# Nanobody variants against a PhnB-like protein

The target is a PhnB-like domain-containing protein from Mucilaginibacter.

Target sequence: MKVIPYLNFPGNTEEVLNHYQKVFNGTISDLNRFGESLPAEANYSDKIMHARLSFDDNMLMFSDGMPGQPVDHGNGIYLSIGLTDEVQARSVFDQLAEGGNVTMPMEKQFWGASFGQVTDRYGVSWMINCEL

Starting nanobody, numbered sequentially along the chain: DVQLVESGGGLVQAGGSLGLSCAASGTISNMFIMGWYRQAPGKQREMVATSWSNGYTSYADSAKGRFTISRDNAKNTVYLQMNSLKPEDTAVYYCNYVSFDYFGPAENYWGQGTQVTVSS

All structures and binding effects described here are computed predictions rather than experimental measurements.

## CDR1 and CDR2 at the target's loops

The first variant replaces the binder's asparagine 54 with tyrosine. In CDR2, Asn54 rests against the target's Met66 and hydrogen bonds to the backbone of Pro67. The replacement is predicted to be strongly deleterious, and the starting design stays. No reliable bound arrangement emerges, so it is unclear whether the ring's bulk or the removal of the amide causes trouble in this sequence.

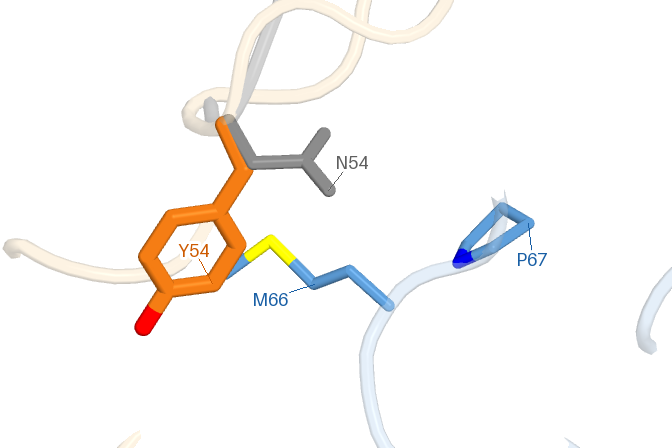
Asparagine 54 to tyrosine, overlaid on the earlier pose near target Met66 and Pro67, with the old side chain gray, the new one orange and target residues blue. These views use one predicted model apiece and draw its polar contacts as dashes; the text goes by what most predictions agree on, which may be fewer bonds.

Two replacements come together next: isoleucine 33 to phenylalanine in CDR1 and serine 58 to asparagine in CDR2. Ile33 meets the target's Leu38, while Ser58 only grazes its Asn43. The pair is expected to reduce affinity greatly and is dropped. The variant cannot be placed on the target with confidence. A rigid ring may fit poorly beside Leu38, but neither replacement can be blamed individually.

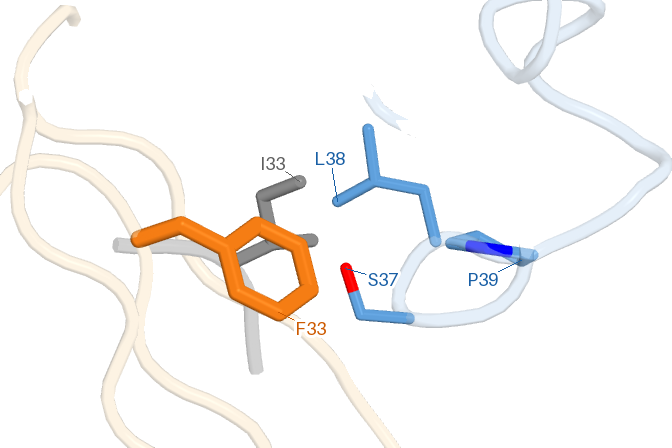
Isoleucine 33 to phenylalanine, with target Ser37, Leu38 and Pro39.

Another pair changes methionine 31 to arginine and serine 58 to glutamate. Met31, in CDR1, lies against the target's Met66, and Ser58 brushes its Asn43. This variant is predicted to be beneficial and becomes the best design so far, carrying both replacements forward. Arg31 keeps the Met66 contact, as its long hydrocarbon stem allows, and Glu58 hydrogen bonds to Asn43. Glutamate's greater reach may help, although the credit cannot be divided between the two.

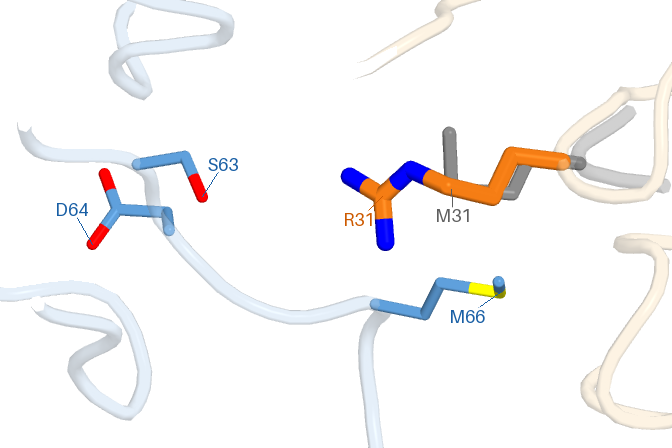
Methionine 31 to arginine, with target Ser63, Asp64 and Met66.

## Around the target's Met66

In CDR3, phenylalanine 100 is changed to histidine. Phe100 sits among the target's Phe34, Met49 and Met66. A large reduction in affinity is expected, so phenylalanine stays. His100 still meets Phe34 and Met49 but no longer reaches Met66. Its smaller, more polar ring is probably a poor match for these hydrophobic neighbors.

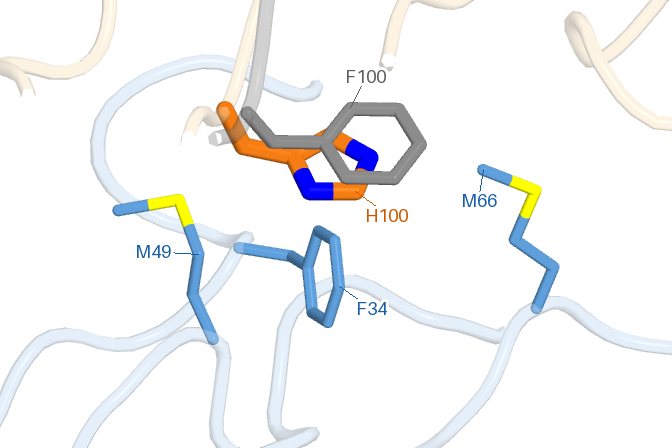
Phenylalanine 100 to histidine, with target Phe34, Met49 and Met66.

Asparagine 54 to tyrosine is now tried in the design containing Arg31 and Glu58. As before, Asn54 touches the target's Met66 and bonds to the Pro67 backbone. Here the replacement is expected to enhance affinity, and it joins the best design so far. Tyr54 gives up the hydrogen bond but spreads along the target loop over Met66, Gly68, Gln69 and Pro70.

Elsewhere, the binder's Tyr56 gains a hydrogen bond to target Asn43, and Glu58 gains contact with Ala42 and a bond to the Asn43 backbone. Binder residues Trp52, Val98 and Ala106 lose touch with target Phe34, Ser37 and Met49, respectively. Since the same replacement fares badly in the starting design, the ring's broad surface seems useful only with support from Arg31, Glu58 or both.

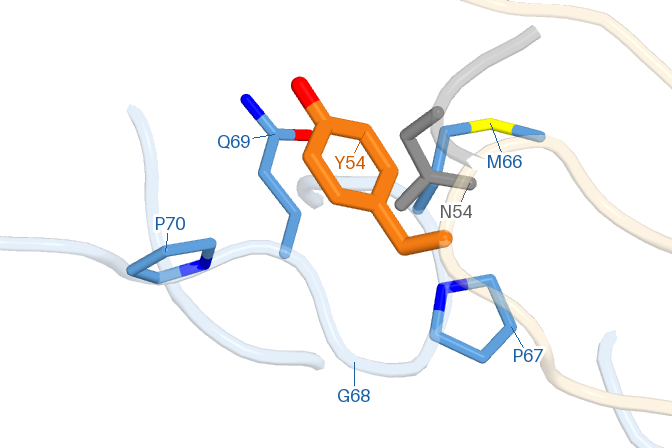
Asparagine 54 to tyrosine, with target Met66, Pro67, Gly68, Gln69 and Pro70.

## The Ser37 to Pro39 stretch and neighboring loops

Asparagine 108 to aspartate alters a CDR3 residue that hydrogen bonds to the backbone of Ser37, in a target helix. The prediction is strongly deleterious, and Asn108 is retained. Asp108 makes no lasting contact with the target. Although similar in shape, aspartate lacks the amide's hydrogen bond donor, which suggests that the partner is a backbone carbonyl oxygen.

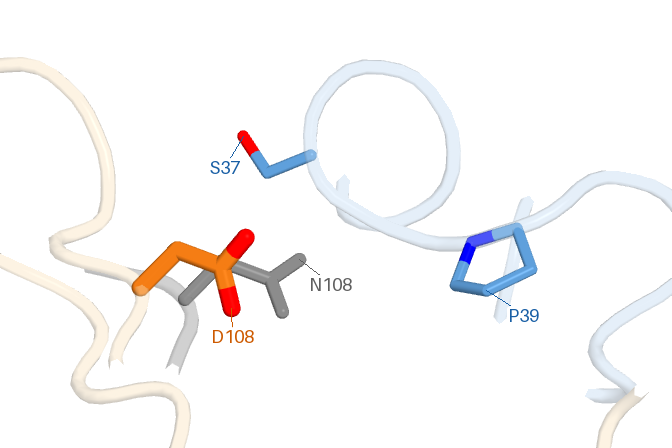
Asparagine 108 to aspartate, with target Ser37 and Pro39.

The next variant combines arginine 31 to tyrosine with valine 98 to isoleucine. Arg31 now hydrogen bonds to the target's Asp64 backbone as well as touching Met66, and Val98, in CDR3, leans on its Leu38. Together they are expected to reduce affinity sharply, and neither is kept. Tyr31 preserves the Met66 contact but not the bond, while Ile98 reaches both Leu38 and Pro39. The binder's Tyr102 gains contact with target Ser63, and Phe100 loses one with Leu38. The missing bond is a plausible cause, but the bulkier isoleucine could also contribute.

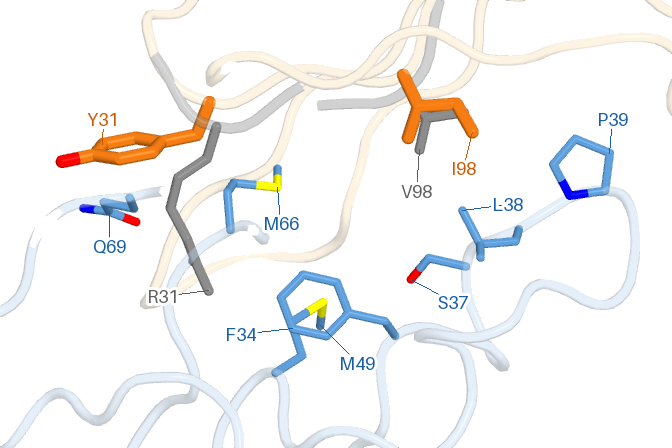
Arginine 31 to tyrosine and valine 98 to isoleucine, with target residues including Phe34, Leu38, Pro39 and Met66.

Tyrosine 56, in CDR2, is replaced with arginine. The tyrosine spans two target loops, hydrogen bonding to Asn43 and lying against Pro67. This change is predicted to be highly deleterious and is set aside. Arg56 holds only the Pro67 contact. The binder's Glu58 also loses its contact with Ala42 and its bond to the Asn43 backbone, and framework Tyr37 parts from target Pro39. The rigid ring and its hydroxyl may brace this region in a way that a flexible chain cannot.

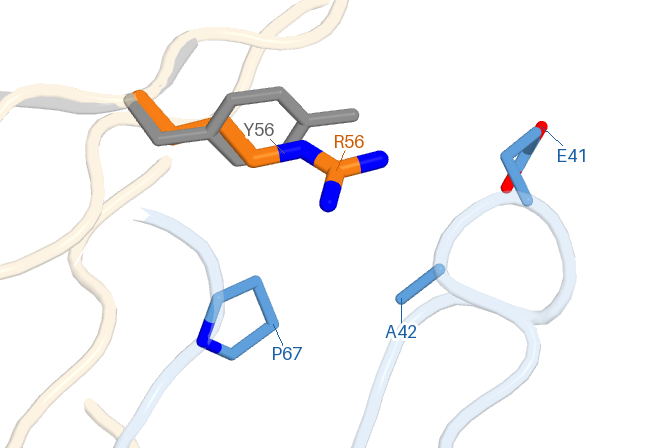
Tyrosine 56 to arginine, with the old binder overlaid on the new pose near target Glu41, Ala42 and Pro67.

Arginine 31 to lysine keeps the positive charge at the position that touches the target's Met66 and bonds to its Asp64 backbone. Affinity is expected to fall steeply, so arginine remains. Lys31 has no persistent target contact, and the binder's Phe100 loses Leu38. Charge alone appears insufficient, and arginine's longer reach and flat guanidinium group, which donates hydrogen bonds in several directions, probably matter.

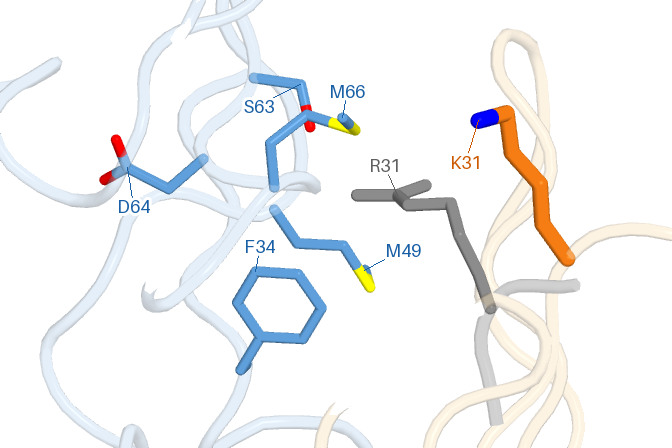
Arginine 31 to lysine, with target Phe34, Met49, Ser63, Asp64 and Met66.

Glutamate 58 is then changed to asparagine. Glu58 nestles against the target's Ala42 and Asn43 and hydrogen bonds to the Asn43 backbone. The variant is predicted to be strongly deleterious and is discarded. Its binding mode is too uncertain to assign contacts. Asparagine is shorter and uncharged, so it may be unable to hold this loop as glutamate does.

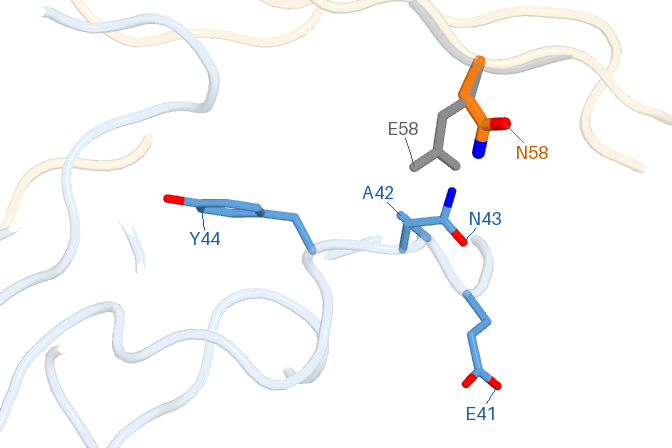
Glutamate 58 to asparagine, overlaid on the earlier pose near target Glu41, Ala42, Asn43 and Tyr44.

Asparagine 108 to tryptophan puts a large ring in place of the amide that bonds to the target's Ser37 backbone. It is expected to reduce affinity greatly and is not adopted. Trp108 touches Ser37 without the hydrogen bond, and the binder's framework Trp110 loses contact with target Pro39. Taken with the aspartate result, this suggests a need for a compact, well-aimed donor.

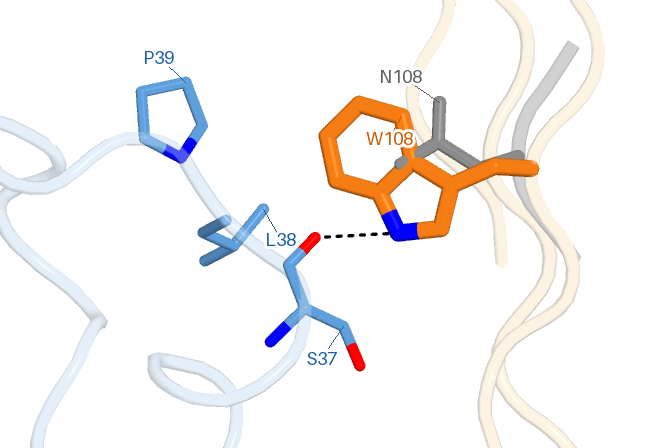
Asparagine 108 to tryptophan, with target Ser37, Leu38 and Pro39.

## Near Met49 and the target's strands

Arginine 31 to alanine trims to a methyl group the side chain that reaches the target's Asp64 backbone and Met66. The predicted effect is severely deleterious, leaving the best design so far unchanged. No dependable complex is obtained. Alanine is presumably too short to supply either interaction.

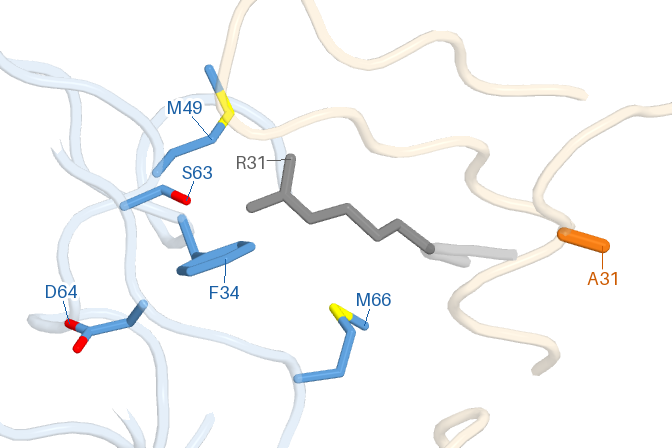
Arginine 31 to alanine, overlaid on the earlier pose near target Phe34, Met49, Asp64 and Met66.

Proline 105 to serine changes a CDR3 residue with no consistent target contact. This replacement is predicted to be beneficial and is carried into the best design so far. Ser105 only skims the target's Met49, which hardly explains the gain. Removing proline's backbone constraint may let the binder's loop settle more comfortably.

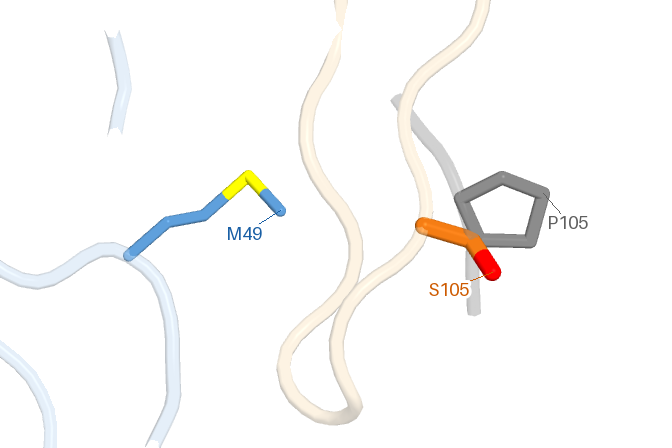
Proline 105 to serine, with target Met49.

Nearby in CDR3, phenylalanine 103 is replaced with leucine. Phe103 touches Tyr6 and Met61 on the target's strands. The change is predicted to be neutral, and phenylalanine is kept. Leu103 retains Met61 but loses Tyr6, suggesting that a sizable hydrophobic side chain suffices here without an aromatic ring.

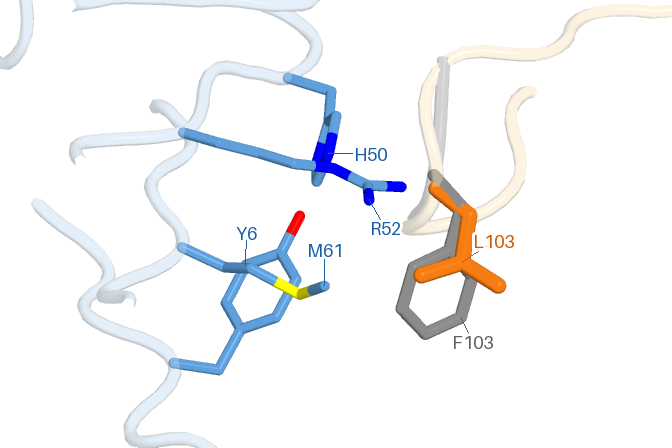
Phenylalanine 103 to leucine, with target Tyr6, His50, Arg52 and Met61.

Arginine 31 to glycine removes that side chain altogether. In the best design so far, Arg31 lies against the target's Phe34 and Met66 and hydrogen bonds to the backbones of Met49 and Asp64. Glycine is expected to reduce affinity substantially and is rejected. The variant finds no convincing position on the target, probably because the link between these target segments is gone and CDR1 may also be more flexible.

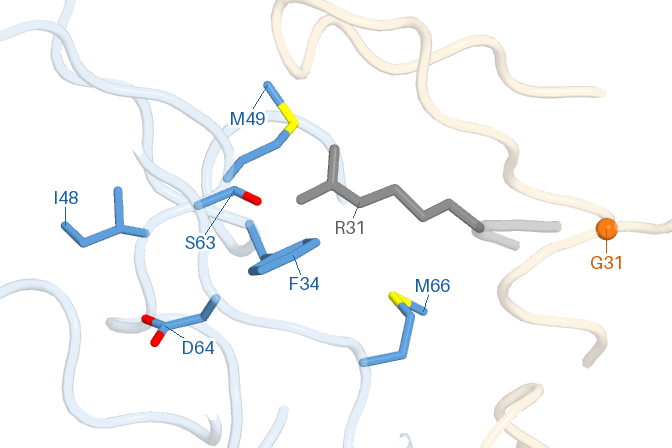
Arginine 31 to glycine, overlaid on the earlier pose near target Phe34, Met49, Asp64 and Met66.

## The interface as a whole

The best design overall carries methionine 31 to arginine, asparagine 54 to tyrosine, serine 58 to glutamate and proline 105 to serine. Its interface is modelled with confidence, and it is expected to have much higher affinity than the starting nanobody.

Final sequence: DVQLVESGGGLVQAGGSLGLSCAASGTISNRFIMGWYRQAPGKQREMVATSWSYGYTEYADSAKGRFTISRDNAKNTVYLQMNSLKPEDTAVYYCNYVSFDYFGSAENYWGQGTQVTVSS

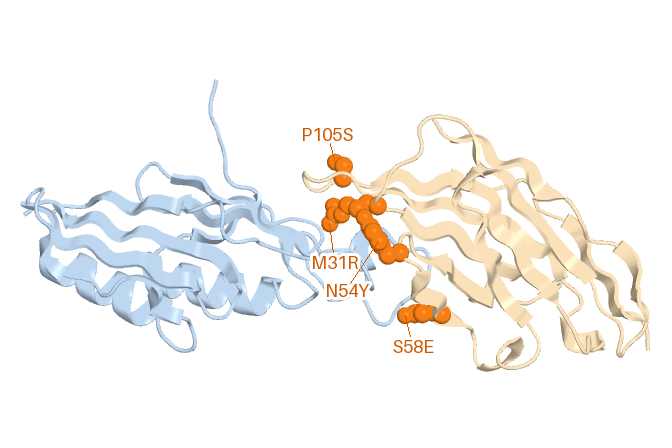
The whole final complex, with the target pale blue, the binder pale orange and side chains that differ from the start as orange spheres.

The predictions favor a binder that pairs hydrophobic coverage with hydrogen bonds to the target's backbone. Binder position 31 favors arginine, reaching the Met49 and Asp64 backbones, over lysine, alanine or glycine. In CDR2, the preferred set is Tyr56 and Glu58 holding target Asn43, with Tyr54 along the Met66 to Pro70 loop, where it helps only after positions 31 and 58 have changed. Arginine at 56 and asparagine at 58 are best avoided.

In CDR3, the predictions favor a nonpolar ring at 100 against target Phe34 and Met49, phenylalanine or leucine at 103 against Met61, and serine over proline at 105. Position 108 favors asparagine's small donor for the Ser37 backbone. Histidine at 100 and aspartate or tryptophan at 108 are disfavored.

The binder's Ile33, Trp52 and Val98 cover target Leu38, its Tyr37 and Trp110 meet Pro39, and the Tyr102 backbone bonds to target Tyr6 and His50. None of these is varied alone, so their preferences remain open, though both paired variants that enlarge position 33 or 98 are predicted to bind much more weakly.